# Side-chain swaps in a minibinder against an Alphabaculovirus endonuclease

The target was an endonuclease from an unclassified Alphabaculovirus.

Target sequence: MFDNRLYSIYIIQTDKNQYYTGITSNVKKRFQQHVNGNGAKFLKCKNKIELVFQTPYTMCLSCSLKVEKKIKKRTKAFKIKLIKGCVDITKLVPPICRKRLCK

Starting binder, 69 residues: DSAEELIAELRQLVSELARDGMSPELLLRIYRVFQAINREIRKFSPEERRRIYASMEEVFEEIQEAAQQ

All structures here were computed, and the binding outcomes drawn from them are predictions rather than measurements.

## Round 1

In the binder's second helix, Leu28 to Asp was paired with Phe34 to Leu. Leu28 had grazed target Thr90, while Phe34 had rested on the target loop at Thr55 and Pro56.

The variant's predicted binding fell far below that of the starting design, which remained the current lead. No reliable pose emerged. Aromatic rings stack well on proline, so losing the ring may have mattered, as may the new charge near the interface.

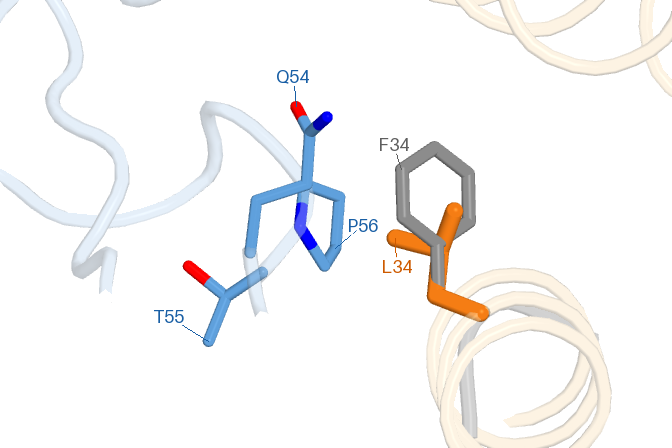
Phe34 to Leu, overlaid on the earlier pose by target Gln54, Thr55 and Pro56, with the old side chain gray, the new one orange and target residues blue. Here and below, any dashes link polar atoms that lie close in one sampled model; a bond that most other predictions lack is treated as absent in the text.

## Round 2

The binder took Phe34 to Ile and Gln35 to Leu. Beside the ring's contacts with target Thr55 and Pro56, Gln35 had hydrogen-bonded to the target backbone at Gly85 and Val87.

In the model, these swaps probably loosened binding, and neither was kept. The complex could not be placed with confidence. Leucine's side chain cannot form glutamine's hydrogen bonds, and isoleucine offers no flat face, so either could have contributed.

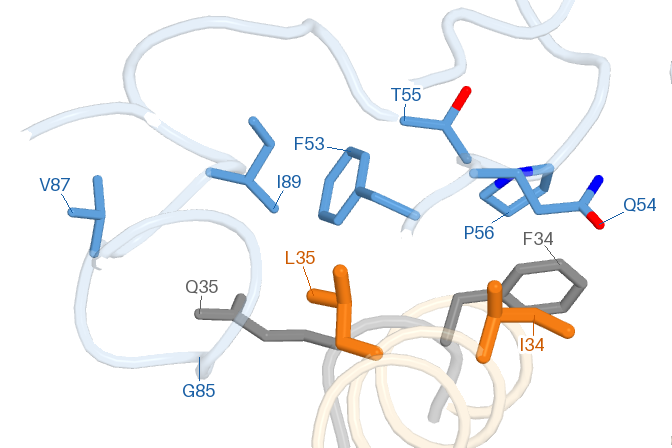
Gln35 to Leu and Phe34 to Ile, with target Thr55, Pro56, Gly85 and Val87.

## Round 3

Two binder loop positions changed: Met22 to Gln and Gln69 to Arg. Met22 had lain against target Leu101, and the backbone of Gln69 had hydrogen-bonded to target Lys103.

The result was a large loss of predicted affinity, and the lead stood. No dependable pose was found. Glutamine may have weakened a greasy contact, while arginine may have been unwelcome near the target's positively charged tail.

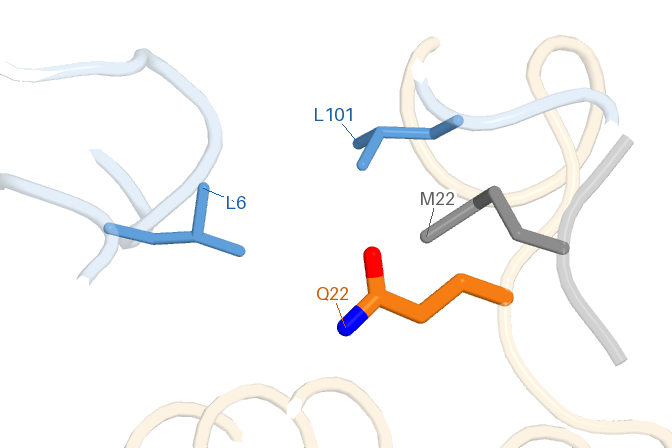
Met22 to Gln, with target Leu6 and Leu101.

## Round 4

The binder's third helix received Glu57 to Asp, Glu58 to Asp and Ala67 to Leu. Neither glutamate had held a steady target contact, and Ala67 had only brushed target Leu6 and Leu101.

The swaps left the binder with about the same expected affinity and were not adopted. Asp57 formed a salt bridge with target Lys28, Asp58 stayed clear of the target, and Leu67 settled against both target leucines. Binder Leu27 also reached target Leu101, but binder Gln35 lost its bond to target Gly85. These changes may have offset one another.

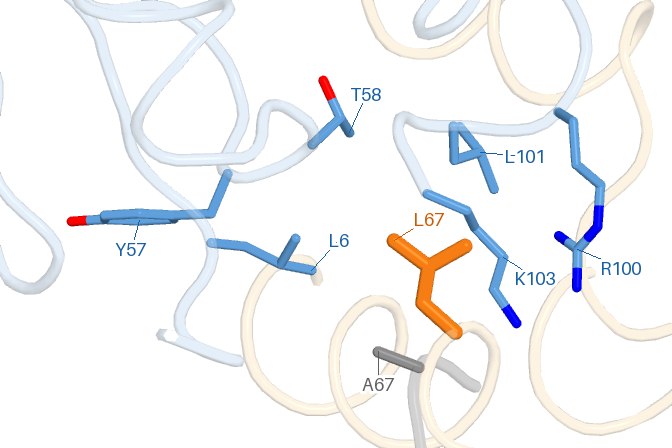
Ala67 to Leu, with target Leu6, Thr58 and Leu101.

## Round 5

Glu58 to Asp was combined with Gln68 to Leu, both in the binder's third helix. Neither original residue had touched the target consistently.

This variant outperformed the starting design in predicted binding and became the current lead, carrying both swaps forward. Leu68 met target Leu6, while Asp58 still made no lasting contact. The pose shifted: binder Arg32 gained a hydrogen bond to target Thr90 and binder Gln35 one to the backbone of target Leu82, while binder Met22, Leu27 and Ile30 each gave up packing. The leucine pairing was a plausible source of the gain, since it could bury nonpolar surface, but it was not tested alone.

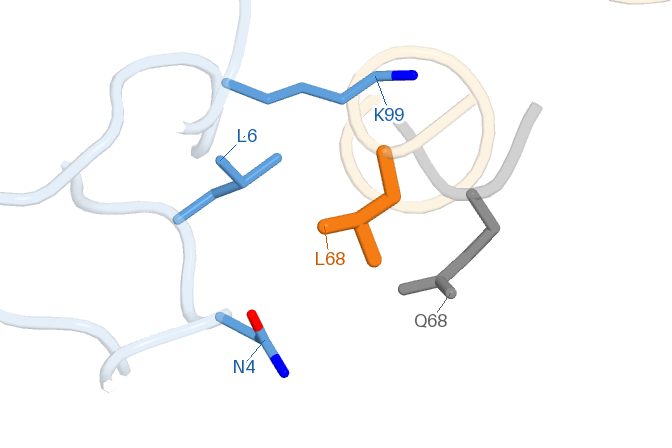
Gln68 to Leu, with the old binder overlaid on the new pose near target Asn4, Leu6 and Lys99.

## Round 6

The binder took Leu27 to Lys in its second helix and Phe60 to Leu in its third. Leu27 had leaned on target Thr58, and Phe60 on target Gln54 and Tyr57.

Built into the current lead, the swaps greatly loosened predicted binding and were dropped. The model gave no trustworthy pose. A charge at a packing position and a smaller side chain against the target's tyrosine were both possible causes.

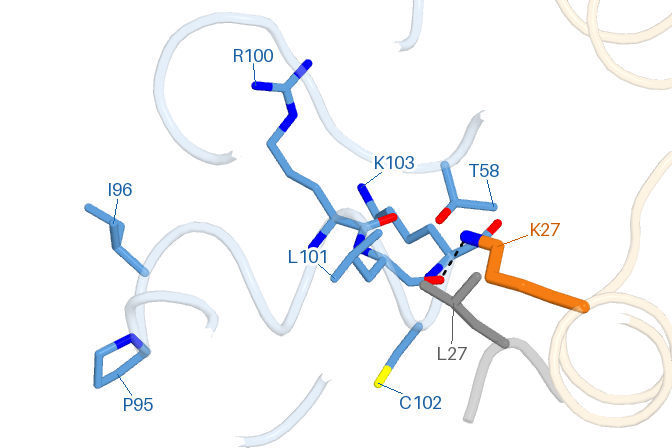
Leu27 to Lys, with target Thr58, Pro95, Arg100 and Leu101.

## Round 7

Pro46 to Arg and Ala67 to Leu altered opposite ends of the binder's third helix. Pro46 had touched target Glu50, and Ala67 target Thr58.

Predicted affinity dropped, so the lead was unchanged. Arg46 made a salt bridge with target Glu50 but also came near the like charge of target Lys48. Leu67 added target Leu6 to its contacts. Elsewhere, binder Arg32 lost its salt bridge to target Asp88 and its hydrogen bond to target Thr90. Repulsion and lost polar contacts may have outweighed the additions.

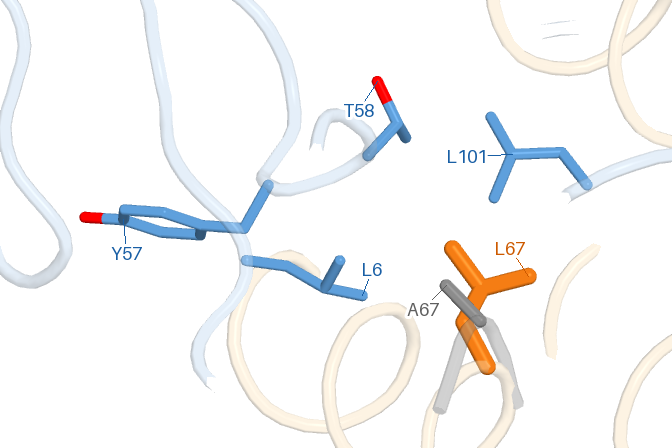
Ala67 to Leu, with target Leu6, Tyr57, Thr58 and Leu101.

## Round 8

The binder swaps were Leu27 to Lys, Tyr31 to Arg and Glu57 to Gln. Leu27 had contacted target Thr58. Tyr31 had hydrogen-bonded to that threonine while lying against target Thr55, Pro56 and Val93, and Glu57 had formed a salt bridge with target Lys28.

The binder was expected to hold the target far less tightly, and the variant was set aside. Its pose was unresolved. Every swap made the binder more positive, which plausibly suited this lysine-rich target poorly, and the tyrosine ring was gone as well.

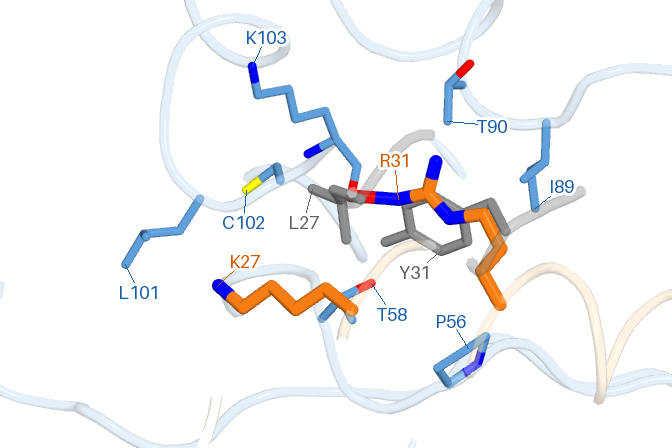
Tyr31 to Arg and Leu27 to Lys, with target Pro56, Thr58, Ile89 and Thr90.

## Round 9

Three binder aromatics changed: Phe34 to Met, Tyr53 to Gln and Phe60 to His. Phe34 had covered target Pro56, Tyr53 had touched target Leu51 and Gln54, and Phe60 had met target Gln54 and Tyr57.

The variant's modelled binding trailed the current lead by a wide margin, and it was discarded. No convincing pose formed. Flexible or more polar replacements probably covered this strand and loop less well, though their separate effects were unknown.

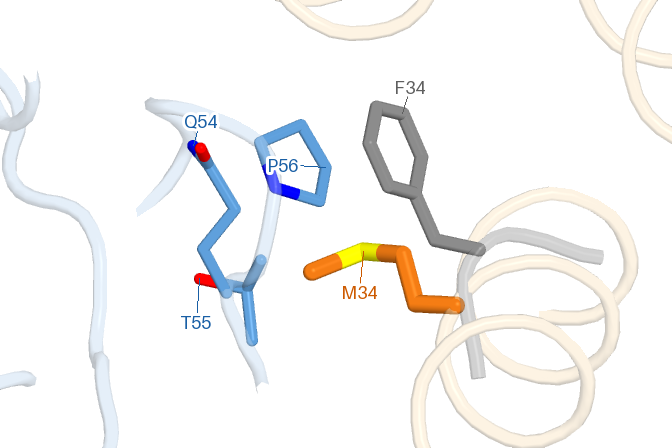
Phe34 to Met, overlaid on the earlier pose by target Gln54, Thr55 and Pro56.

## Round 10

The binder received Gln35 to Met, Arg39 to Tyr and Ala67 to Gln. Gln35 had hydrogen-bonded to the target backbone at Leu82, Val87 and Ile89. Arg39 had rested on target Lys84, and Ala67 on target Thr58.

Introduced into the lead, these swaps sharply weakened predicted binding, and none was retained. The binder's placement was uncertain. As in round 2, position 35 lost an amide suited to exposed backbone groups, a reasonable suspect among the three changes.

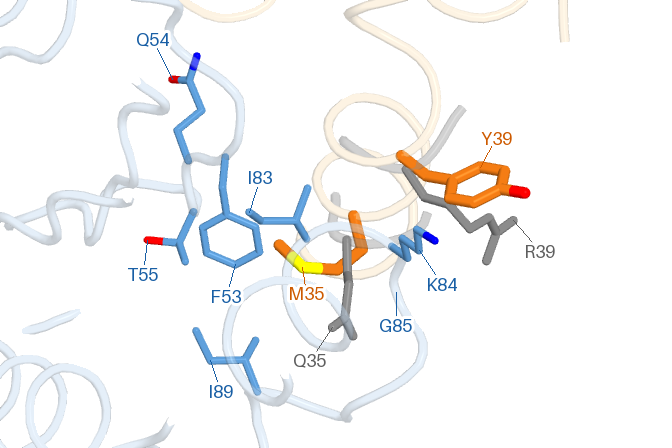
Gln35 to Met and Arg39 to Tyr, with target Ile83, Lys84, Gly85 and Ile89.

## Round 11

Pro46 to Val and Ala67 to Gly were tried in the binder's third helix, where the old residues had touched target Glu50 and Thr58, respectively.

A large loss in predicted affinity followed, and the lead stayed. There was no reliable pose to inspect. Glycine removes a packing methyl group and tends to destabilize helices, while valine starts a helix less readily than proline, so the helix itself may have suffered.

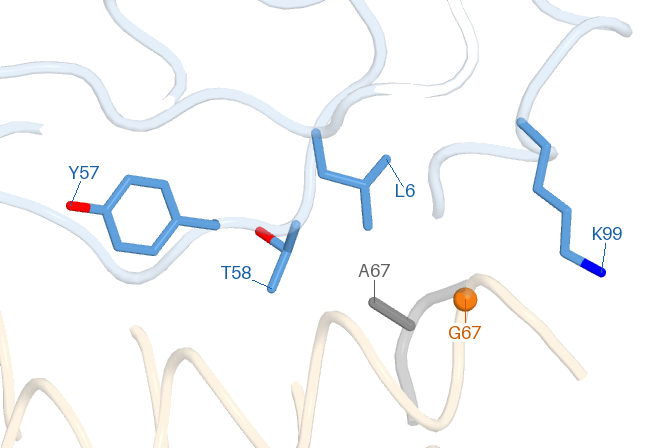
Ala67 to Gly, overlaid on the earlier pose by target Leu6, Tyr57 and Thr58.

## Round 12

The binder's third helix took Pro46 to Arg, Gln64 to Arg and Ala67 to Leu. Pro46 had contacted target Glu50, Gln64 target Leu6 and Tyr57, and Ala67 target Thr58.

The swaps left the binder predicted to bind far more tightly, and all three passed into a new current lead. Arg46 formed a salt bridge with target Glu50, and Leu67 lay against target Leu6 and Thr58. Arg64 kept the contact with target Tyr57 and hydrogen-bonded to the backbone of target Ser25. The pose shifted, bringing binder Tyr31 onto target Thr58 and Ile89 and binder Phe34 onto target Phe53, while Tyr31 left target Thr55 and Pro56.

This variant differed from that of round 7 only by Gln64 to Arg, so that swap made the difference in this background. Arginine's reach probably let it pack along the tyrosine and bond to the backbone beyond.

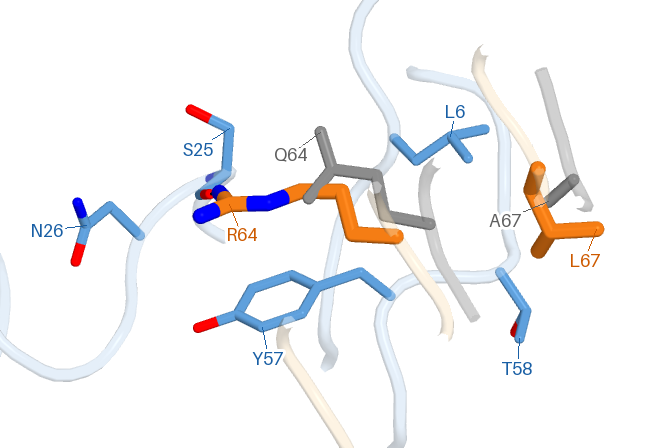
Ala67 to Leu and Gln64 to Arg, with target Leu6, Ser25, Tyr57 and Thr58.

## Round 13

Phe60 to Ile was paired with Leu68 to Phe in the binder's third helix. Phe60 had spanned target Gln54, Pro56 and Tyr57, and Leu68 had touched target Leu6.

The variant greatly underperformed the lead in predicted binding and was not kept. It yielded no credible pose. Both positions remained hydrophobic, which suggested that shape mattered at one or both.

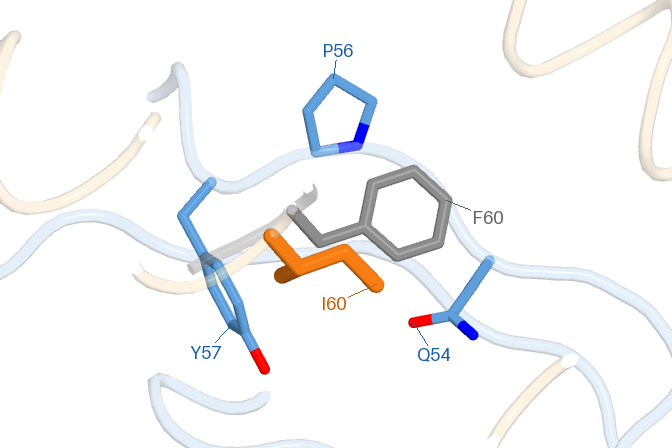
Phe60 to Ile, with target Gln54, Pro56 and Tyr57.

## Round 14

The binder swaps were Leu27 to Lys, Ile37 to Thr and Tyr53 to Phe. Leu27 had lain against target Thr58 and Arg98, and Tyr53 against target Phe53 and Gln54. Ile37, in the second helix, had no regular target contact.

Added to the lead, they loosened modelled binding markedly and were dropped. Lys27 instead bonded to the backbone of target Pro94 and touched target Pro95. Binder Phe53 spread along target Leu51 to Gln54, and Thr37 remained out of contact. Salt bridges from binder Arg50 to target Glu50 and binder Glu57 to target Lys28 disappeared, although binder Arg49 picked up target Glu50. Lysine may have fitted poorly near target Arg98, and threonine may have weakened the binder's own packing.

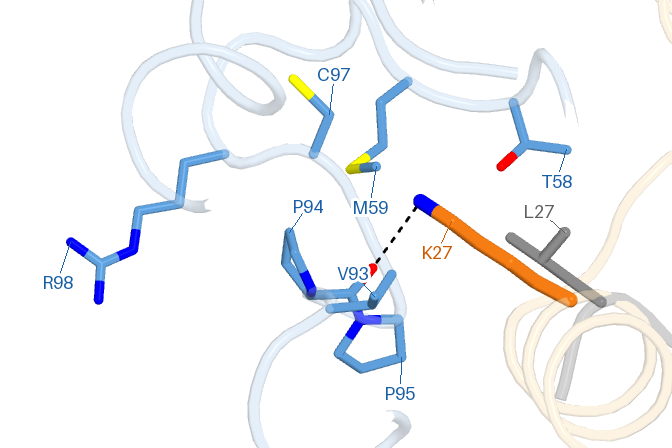
Leu27 to Lys, with target Thr58, Pro94, Pro95 and Arg98.

## Round 15

The binder took Glu57 to Asp and Phe60 to Leu. Glu57 had formed a salt bridge with target Lys28, and Phe60 had covered target Gln54, Pro56 and Tyr57.

Predicted affinity fell steeply, leaving the lead in place. Asp57 scarcely reached target Lys28, and Leu60 kept target Pro56 and Tyr57 but lost Gln54. Binder Phe34 also left target Phe53. Aspartate had made the salt bridge in round 4, so its shorter length was not always an obstacle. The missing ring seemed the likelier cause, though it was not isolated.

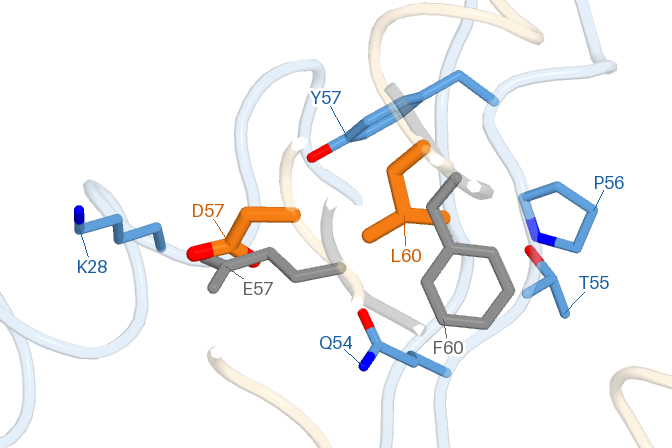
Phe60 to Leu and Glu57 to Asp, with target Lys28, Gln54, Pro56 and Tyr57.

## Round 16

Tyr31 to Ala and Phe34 to Ile changed successive turns of the binder's second helix. Tyr31 had hydrogen-bonded to target Thr58 and pressed against target Ile89 and Thr90. Phe34 had stretched across target Phe53 to Pro56.

The binder was expected to bind much less tightly, and the swaps were rejected. No pose was dependable. Removing both rings probably hollowed out the middle of the interface.

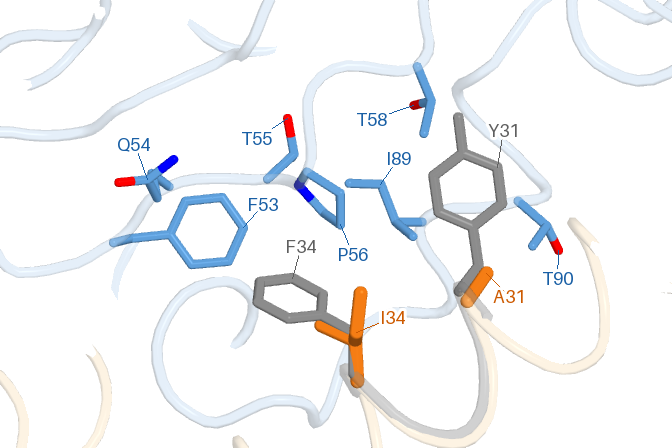
Tyr31 to Ala and Phe34 to Ile, overlaid on the earlier pose by target Phe53, Pro56, Thr58 and Ile89.

## Round 17

The binder's third helix received Glu57 to Leu and Glu61 to Ala. Glu57 had paired with target Lys28, while Glu61 had only skimmed target Tyr57.

The variant's predicted binding lagged far behind the current lead, which was retained. Neither new residue held a target contact. The pose shifted, and binder Phe34 came away from target Phe53 and Gln54. Losing the salt bridge, together with negative charge that complemented a basic target, was a plausible explanation.

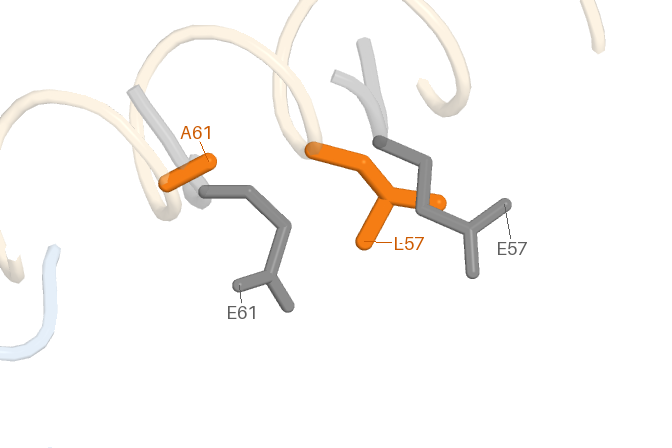
Glu57 to Leu and Glu61 to Ala, with the old binder overlaid on the new pose and no target residue near enough to draw.

## The final design

The best design was the round 12 variant, predicted to bind far better than the start. It carried Pro46 to Arg, Glu58 to Asp, Gln64 to Arg, Ala67 to Leu and Gln68 to Leu.

Final sequence: DSAEELIAELRQLVSELARDGMSPELLLRIYRVFQAINREIRKFSREERRRIYASMEDVFEEIREALLQ

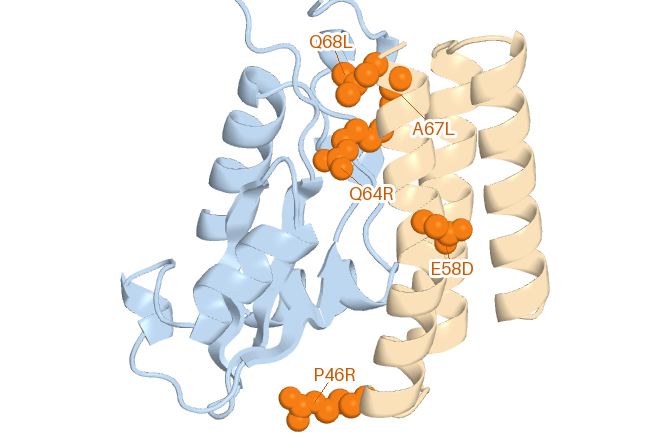
The whole final complex, with the target pale blue, the binder pale orange and side chains that differ from the start as orange spheres.

## What the predictions favor for this target

The predictions favored aromatic cover for the target's strand and loop from Phe53 to Thr58, supplied by binder Tyr31, Phe34, Tyr53 and Phe60. Tyr31 also offered a hydrogen bond to target Thr58. Around this center, they favored leucines at binder position 27, against target Thr58 and Arg98, and at 67 and 68, against target Leu6, although Leu67 appeared in an improvement only alongside Arg64.

The preferred polar contacts were specific: binder Arg64 to the backbone of target Ser25, binder Gln35 and Arg39 to the target backbone between Lys84 and Ile89, binder Glu57 to target Lys28, and binder Arg46 and Arg50 to target Glu50. Arg64 had the clearest support, since it alone separated two variants.

The predictions argued against replacing the rings at binder positions 31, 34 and 60, placing lysine at 27, making 35 nonpolar, or removing the acid at 57. Each was tested only alongside other swaps, so these cautions remained inferences.